The target is an AMP-binding enzyme C-terminal domain-containing protein from an unclassified Candidatus Hydrogenedentes bacterium.

Target sequence: MFKTGGENVFPCEIETVLEAHPAVLYSAVIAAPDNIYDEVAHAHVMVVPGAKVTVEELEAWCREHLASFRVPRILRIHPSLPLLASGKVDKLRLREMTEET

Starting nanobody, numbered one by one along the chain, as the target is: QVQLVESGGGSVQAGGSLRLSCAASGNTSNIQVMGWFRQGPGKEREGVASIRISSGETYYTDSVKGRFTISQDNAKNTIYLQMNSLKPEDTAMYFCAGKARLRGPSGSPITKVYWGRGTQVTVSS

Here is the predicted structure of the unmutated complex.
């Protein structure tokens, strides 16, 4: 959980909405610093093989299914995401990859 | 629960062909998408092809288009990957995956991804 402009944001709520999209295989939402809102949601998505979904389509999907303050500020599609042995997304590794580059 | 079992891997010369199978068992009626991933030596796992079970729509990554064909046999709960014109860079462990829609503990819809154990494909030059 983190706060965006004083509102509680739960990454799992956003991830559940993203993963309901037919083209989405895995997702991970992480908090990122923002000068105005303290922290905002950054969404990282791995799509099913060969899917042609765009960032814009996934952002529209989020706007249809989430309250506005929960919609990811940034959404990125990756060819792969770092996974734990359990098959879950390794958010610590993902945060390191995105912060250092 | 769902189990995925891959078969059909092996060694082949460049230019050759192989056909992979992935048999799904268990509660397979909730699987909406199946597909193939591969992981080569020292590389990250990458997508290869996928199929929407209800519609039969197929999708391919650029590196395999025109060479690989994904298909399904719904009576057998099985998908196939016909791999033609194989190249040494196609050498990898090939994994079957299935995406299912389930109900979570709260009764809300959730998704679950199932993976097979993999089958090795080796393409020699």
């Amino acid at each position: 959980m983190f706060k965006t402009g004083g509102e509680n944001v739960f990454p799992c709520e956003i991830e559940t909405v993203l993963e309901a999209h037919p083209a989405v295989l895995y997702s991970a939402v992480i908090a990122a610093p923002d000068n105005i809102y303290d922290e905002v949601a950054h969404a990282h998505v791995m799509v099913v093989p060969g899917a042609k979904v765009t960032v814009e389509e996934l952002e529209a999907w989020c706007r249809e299914h989430l309250a506005s303050f929960r919609v990811p500020r940034i959404l990125r599609i990756h060819p792969s995401l770092p996974l734990l042995a359990s098959g879950k997304v390794d958010k610590l590794r993902l945060r390191e990859m995105t912060e250092e580059t | 629960q769902v189990q995925l079992v891959e078969s059909g891997g092996g060694s082949v010369q460049a230019g050759g062909s192989l056909r992979l199978s992935c048999a799904a068992s268990g509660n397979t009626s909730n699987i909406q998408v199946m597909g193939w991933f591969r992981q080569g030596p020292g590389k990250e796992r990458e997508g290869v092809a996928s199929i929407r079970i209800s519609s039969g729509e197929t999708y391919y990554t650029d590196s395999v288009k025109g060479r690989f064909t994904i298909s399904q046999d719904n009576a057998k709960n099985t998908i196939y990957l016909q791999m033609n014109s194989l190249k040494p860079e196609d050498t990898a462990m090939y994994f079957c995956a299935g995406k299912a829609r389930l109900r979570g503990p709260s009764g809300s819809p959730i998704t679950k991804v199932y993976w097979g154990r993999g089958t090795q494909v080796t393409v020699s030059s």

Every structure and every outcome below is computed rather than measured, so laboratory results could turn out differently.

Trial 1 makes two mutations in the binder's second loop, CDR2: glutamate in place of Ser50 and serine in place of Arg52. In the starting design, the Ser50 side chain hydrogen-bonds to the backbone of the target's Pro49 and rests against that same loop residue, while Arg52 lies against Pro22 in a neighboring target loop. Binding to the target under this pair is predicted to be severely impaired, so the starting design stays the best design so far. The model finds no reliable placement for the variant, which means its new contacts can't be read. One plausible reason is that glutamate brings both bulk and negative charge to a spot where a small, neutral side chain had fitted. Because the mutations arrive together, their shares of the loss can't be separated.

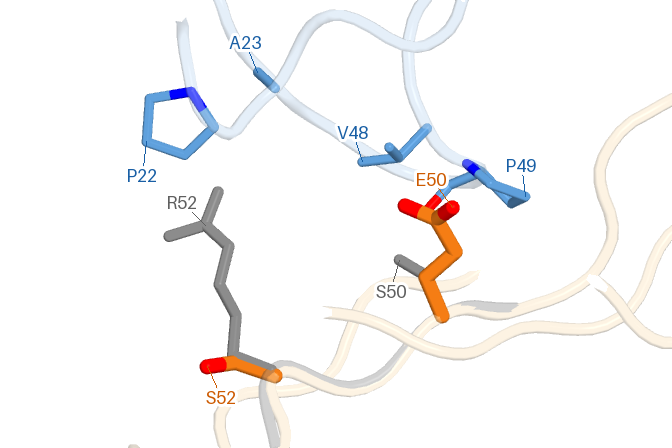
Serine in place of Arg52 and glutamate in place of Ser50, laid onto the earlier design's pose near target residues Pro22, Ala23, Val48 and Pro49, with old side chains gray, new ones orange and the target's residues blue. Here and below, any dashes link polar atoms that lie close in one sampled model; the text follows the consensus of the predictions, so the two can differ.

Trial 2 again starts from the original nanobody and puts tyrosine in place of Arg52 and tyrosine in place of Arg101. Arg52 touches the target's Pro22; Arg101, in the long third loop, CDR3, has no lasting contact with the target. Predicted affinity for the double variant goes up, and by a large margin, so it becomes the best design so far. Tyr52 still covers Pro22 and now also hydrogen-bonds to its backbone through the side chain. Tyr101 forms a side-chain hydrogen bond to the backbone of Ala20, at the end of a target helix. A tyrosine offers both an aromatic ring and a polar hydroxyl, which probably suits a surface that presents proline and exposed backbone. How much each tyrosine contributes remains open.

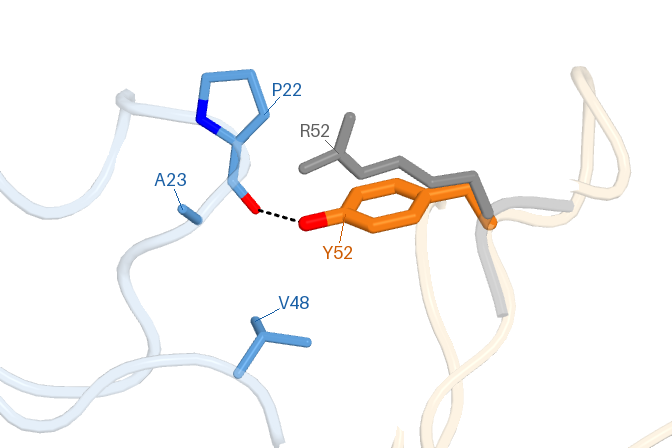
Tyrosine in place of Arg52, near target residues Pro22, Ala23 and Val48.

Trial 3 puts tryptophan in place of Tyr52 and returns arginine in place of Tyr101. The two tyrosines being replaced supply the hydrogen bonds to the backbones of Pro22 and Ala20, and Tyr52 also lies on Pro22. Introduced into this binder, the pair is predicted to be a setback for binding, and the best design so far is unchanged. Trp52 spreads over both Pro22 and Ala23 but makes no hydrogen bond there, and Arg101 again has no lasting contact. The binder's Lys99 picks up a hydrogen bond to the backbone of Pro22 and a contact with Leu25, while its Glu44 loses a hydrogen bond with the target's Ser80. The lost polar contacts may outweigh the wider aromatic coverage, though the two mutations can't be told apart.

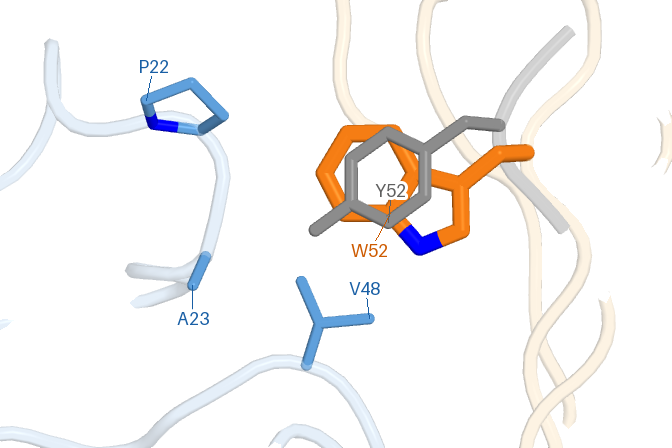
Tryptophan in place of Tyr52, near target residues Pro22, Ala23 and Val48.

Trial 4 makes a single mutation, leucine in place of Tyr59, near the end of CDR2. Tyr59 rests on the target's Gly50, in the same loop as Pro49. Against the best design so far, leucine likely wins on binding, and the variant is carried forward. Leu59 reaches Ala51 as well as Gly50, and the binder's Asp62 now forms a salt bridge with the target's Lys52. The mutation stands alone, so the predicted gain belongs to it. A compact, greasy side chain plausibly suits this small-residue stretch better than a large ring does.

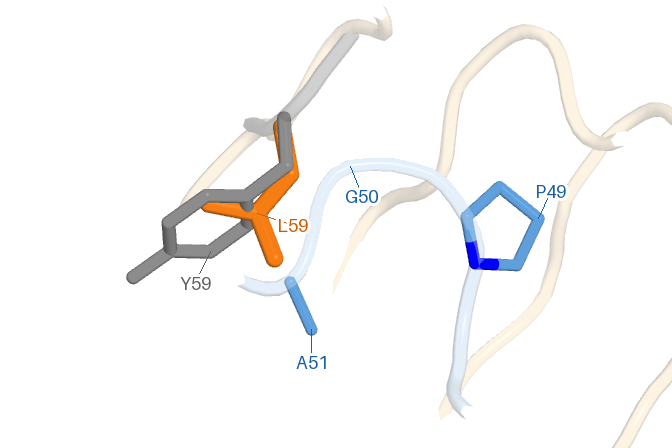
Leucine in place of Tyr59, near target residues Pro49, Gly50 and Ala51.

Trial 5 combines three mutations: threonine in place of Tyr52, arginine in place of Tyr101 and alanine in place of Val113. The two tyrosines hold the backbones of Pro22 and Ala20, and Val113, late in CDR3, sits against Leu25 and Tyr26 on a target strand. The triple variant's predicted grip on the target is much looser than before, and the best design so far stands. Thr52 and Arg101 have no lasting contact with the target, Ala113 keeps Tyr26 but lets go of Leu25, and the binder's Val33 comes away from Val48. Smaller side chains at 52 and 113 probably leave target surface uncovered, but the loss is shared among three changes.

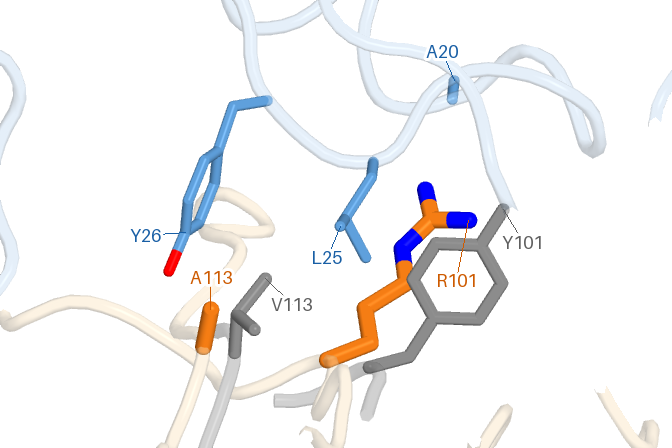
Alanine in place of Val113 and arginine in place of Tyr101, near target residues Ala20, Leu25 and Tyr26.

Trial 6 also has three mutations: isoleucine in place of Ser50, tryptophan in place of Tyr101 and lysine in place of Thr111. Ser50 contacts Pro49 and its backbone, Tyr101 hydrogen-bonds to the backbone of Ala20, and Thr111 only grazes Glu19 on the target's helix. Binding to the target under this trio is predicted to be badly impaired, and nothing is carried forward. The modelled complex is too uncertain to give contacts. Isoleucine has no hydroxyl with which to replace serine's hydrogen bond, which may be part of the problem, but no single mutation can be blamed.

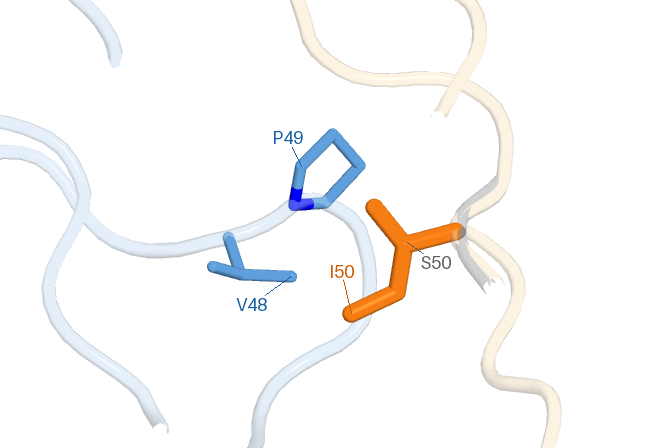
Isoleucine in place of Ser50, laid onto the earlier design's pose near target residues Val48 and Pro49.

Trial 7 tests one mutation, valine in place of Tyr52, the residue that covers Pro22 and hydrogen-bonds to its backbone. Predicted affinity for the valine variant goes down, and Tyr52 is kept. Val52 makes no lasting contact with the target. Valine is smaller than tyrosine and has no polar group to offer, so it likely gives up both the packing and the hydrogen bond. With nothing else altered, this is the clearest evidence yet that Tyr52 matters in the model.

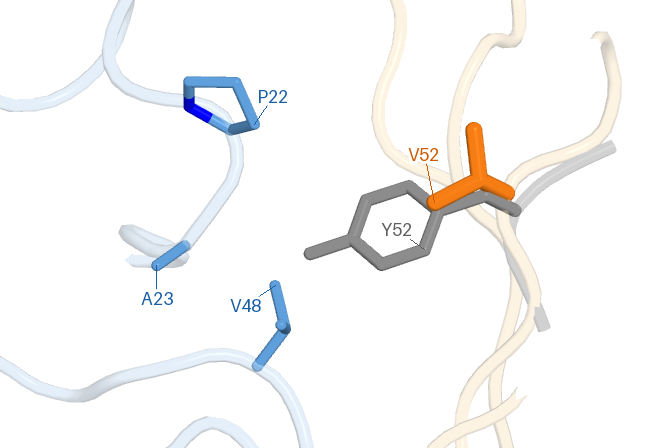
Valine in place of Tyr52, near target residues Pro22, Ala23 and Val48.

Trial 8 puts glutamine in place of Pro109, a CDR3 residue that comes only loosely near Thr16 on the target's helix. Introduced into this binder, glutamine is predicted to be a neutral change for binding, and the best design so far keeps its proline. Gln109 has the same loose proximity to Thr16 as before. A position with so little contact probably has little to lose or gain from this exchange.

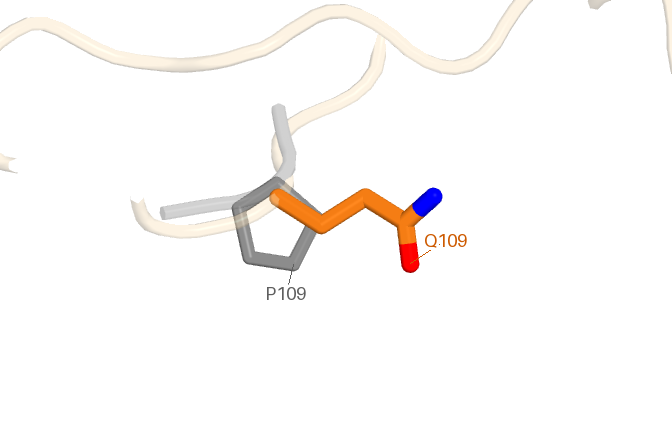
Glutamine in place of Pro109, with no target residue close enough to be drawn.

Trial 9 brings histidine in place of Ser50, alanine in place of Thr111 and asparagine in place of Val113. Ser50 contacts Pro49, Thr111 barely meets Glu19, and Val113 covers Leu25 and Tyr26. Against the best design so far, this trio likely loses on binding by a wide margin, and it is dropped. No trustworthy arrangement of the complex emerges, so the fate of each contact is unknown. Asparagine is polar where valine had met greasy and aromatic target residues, and histidine is much larger than serine; either could contribute.

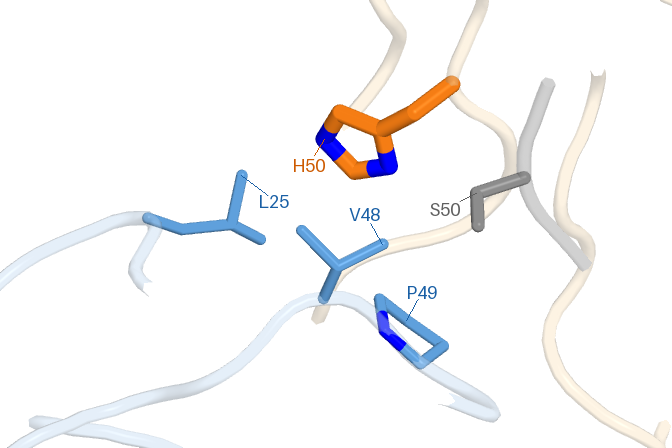
Histidine in place of Ser50, near target residues Leu25, Val48 and Pro49.

Trial 10 sets aspartate in place of Ser50, leucine in place of Tyr52 and valine in place of Pro109. The first two replace the residues that hold Pro49 and Pro22, each by packing and a side-chain hydrogen bond to backbone; the third replaces the loose neighbor of Thr16. The triple variant's predicted grip on the target is far looser than before, and the best design so far remains. Its pose is again too poorly defined to interpret. Aspartate is not much larger than serine but is negatively charged, and leucine lacks tyrosine's hydroxyl, so both are reasonable suspects, with neither isolated.

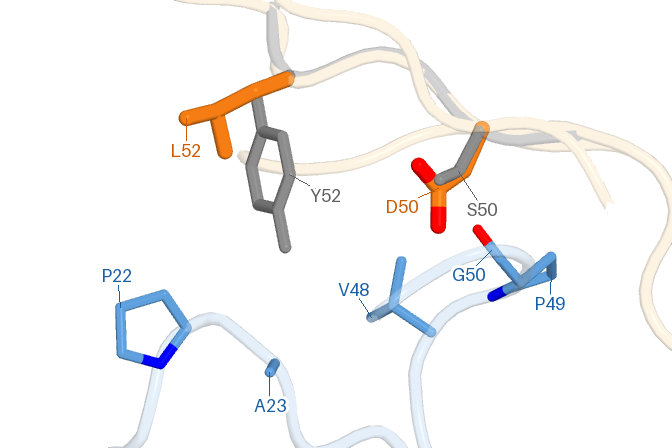
Aspartate in place of Ser50 and leucine in place of Tyr52, laid onto the earlier design's pose near target residues Pro22, Ala23, Val48, Pro49 and Gly50.

Trial 11 introduces threonine in place of Ser50, serine in place of Gly56 and glutamate in place of Pro109. Ser50 contacts Pro49 as before, Gly56 in CDR2 has no lasting contact, and Pro109 is only loosely near Thr16. Binding to the target under this trio is predicted to be improved, and all three mutations are carried forward. Thr50 keeps the hydrogen bond to the backbone of Pro49 and now packs against Val48 as well as Pro49. Ser56 and Glu109 touch the target no more than their predecessors did. Elsewhere, the binder's Thr61 gains contact with Pro49 and Tyr101 with Ala20, while Val33 loses its packing on Val48. Threonine retains serine's hydroxyl and adds a methyl group, which may explain the extra contact, but the gain can't be assigned to it alone.

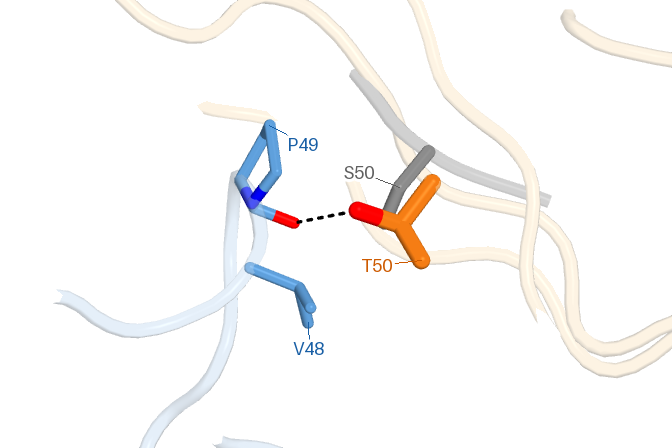
Threonine in place of Ser50, near target residues Val48 and Pro49.

Trial 12 changes only position 50, with tyrosine in place of Thr50, the residue now packed on Val48 and Pro49 and hydrogen-bonded to the backbone of Pro49. Predicted affinity for the tyrosine variant goes down steeply, and Thr50 stays. The model offers no dependable pose. Tyrosine still has a hydroxyl, so the likelier difficulty is its size. This time the loss belongs to a single mutation.

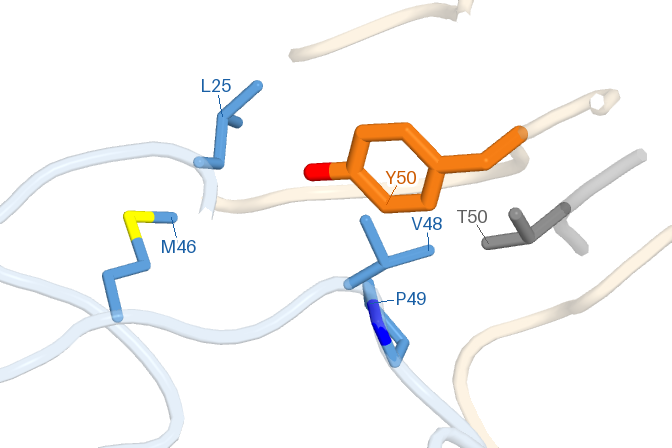
Tyrosine in place of Thr50, near target residues Leu25, Met46, Val48 and Pro49.

Trial 13 pairs serine in place of Tyr52 with tyrosine in place of Leu59. Tyr52 holds Pro22 and its backbone; Leu59 covers Gly50 and Ala51. Introduced into this binder, the pair is predicted to be a severe setback for binding, and both original residues are retained. The contacts can't be read with any confidence. Serine is probably too small to cover Pro22 as tyrosine does, and the return of Tyr59 undoes a change that helped on its own in trial 4. The split between them is unknown.

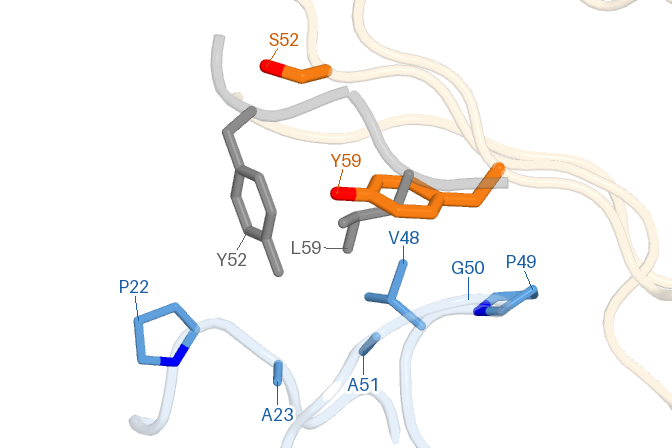
Tyrosine in place of Leu59 and serine in place of Tyr52, near target residues Pro22, Ala23, Val48, Pro49, Gly50 and Ala51.

Trial 14 combines tyrosine in place of Thr50 with phenylalanine in place of Tyr101. Thr50 contacts Val48 and Pro49, and Tyr101 packs on Ala20 and hydrogen-bonds to its backbone. Against the best design so far, the pair likely loses on binding by a wide margin, and it is set aside. Once more the binding pose is left unresolved. Trial 12 shows that Tyr50 alone is enough to cause a large predicted loss, so whatever Phe101 does, lacking tyrosine's hydroxyl, is hidden here.

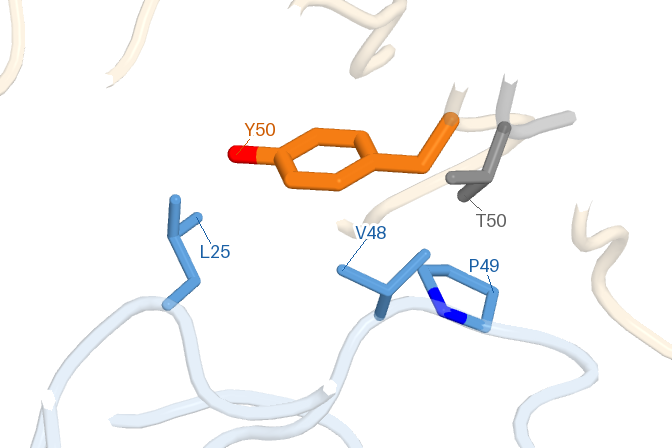
Tyrosine in place of Thr50, near target residues Leu25, Val48 and Pro49.

Trial 15 puts leucine in place of both Val33, in CDR1, and Val113. Val33 lies loosely near Pro22 and Val48, while Val113 packs on Leu25 and Tyr26. The double variant's predicted grip on the target is much looser than before, and both valines stay. Leu113 keeps Tyr26 but not Leu25, and Leu33 has only loose contact with Leu25 and Val48. Three hydrogen bonds to target backbone also vanish: Thr50 to Pro49, Lys99 to His21 and Tyr101 to Ala20. The larger leucines may disturb how the binder sits, though which one matters more is unclear.

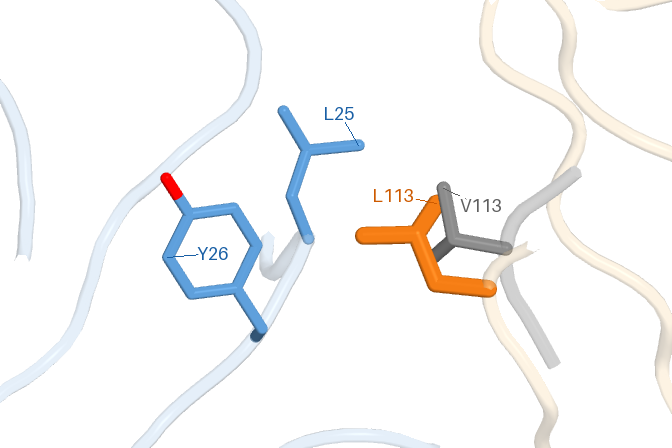
Leucine in place of Val113, near target residues Leu25 and Tyr26.

Trial 16 puts isoleucine in place of Leu59 and proline in place of Ile110. Leu59 packs on Gly50 and Ala51; Ile110, in CDR3, is only loosely near Thr16. Binding to the target under this pair is predicted to be impaired, and neither mutation is kept. Ile59 touches Pro49 as well as Gly50 and Ala51, and Pro110 is as loosely placed as Ile110 was. These contacts don't explain the loss, and the two mutations aren't separated.

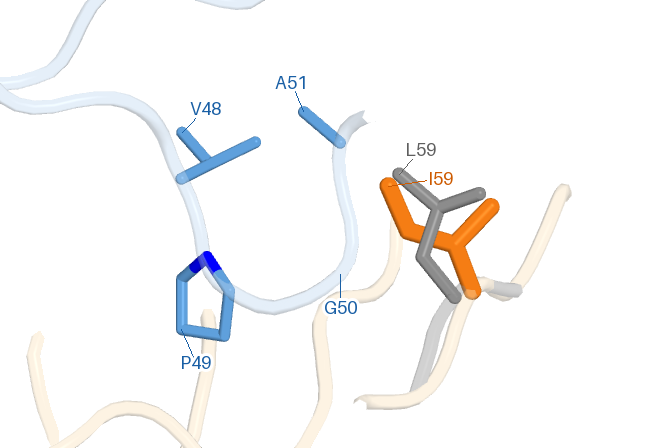
Isoleucine in place of Leu59, near target residues Val48, Pro49, Gly50 and Ala51.

The best design overall is the one from trial 11. It differs from the starting nanobody by Thr50, Tyr52, Ser56, Leu59, Tyr101 and Glu109, and it is predicted to bind far better than that starting point.

Final design: QVQLVESGGGSVQAGGSLRLSCAASGNTSNIQVMGWFRQGPGKEREGVATIYISSSETLYTDSVKGRFTISQDNAKNTIYLQMNSLKPEDTAMYFCAGKAYLRGPSGSEITKVYWGRGTQVTVSS

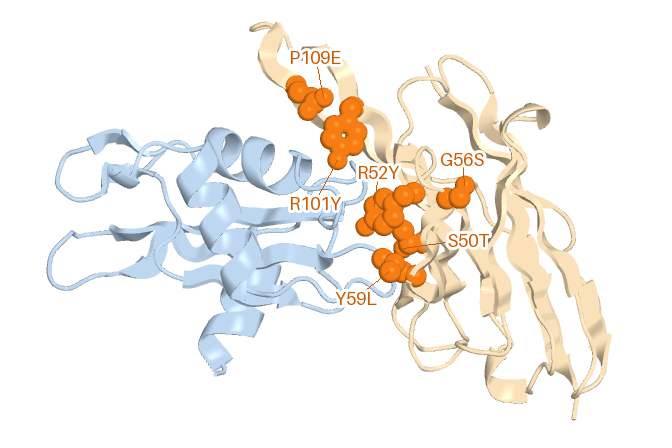
The whole final complex, with the target in pale blue, the binder in pale orange and the side chains that differ from the start shown as orange spheres.

What the predictions favor on this target is a binder that covers its small and greasy loop residues while hydrogen-bonding to exposed backbone. Position 50 calls for a small side chain with a hydroxyl, serine or threonine, facing Pro49. Tyrosine there fails on its own, and glutamate, aspartate, isoleucine and histidine all appear only in combinations that fare badly, so bulk and charge are best avoided. Position 52 favors tyrosine, which both covers Pro22 and bonds to its backbone. Valine is worse in isolation, and tryptophan, threonine, leucine and serine do no better in company.

Position 59 favors leucine over tyrosine against Gly50 and Ala51, while isoleucine remains doubtful because it was tried only alongside another change. At position 101, tyrosine reaches Ala20 and its backbone, but its own contribution is never isolated. Position 113 seems to want valine against Leu25 and Tyr26; alanine, asparagine and leucine all occur in losing combinations.

Some of the interface never changes. Lys99 hydrogen-bonds through its side chain to the backbones of Glu19, His21 and Val24, Phe37 packs on Leu25, Met46 and Pro49, and Trp115 meets Tyr26; these are sensible residues to preserve, though none was tested. Asp62, paired with the target's Lys52, suggests that a negative charge is useful at that edge. Position 109 looks more forgiving, since glutamine alone changes little there, so effort is better spent on the residues in close contact.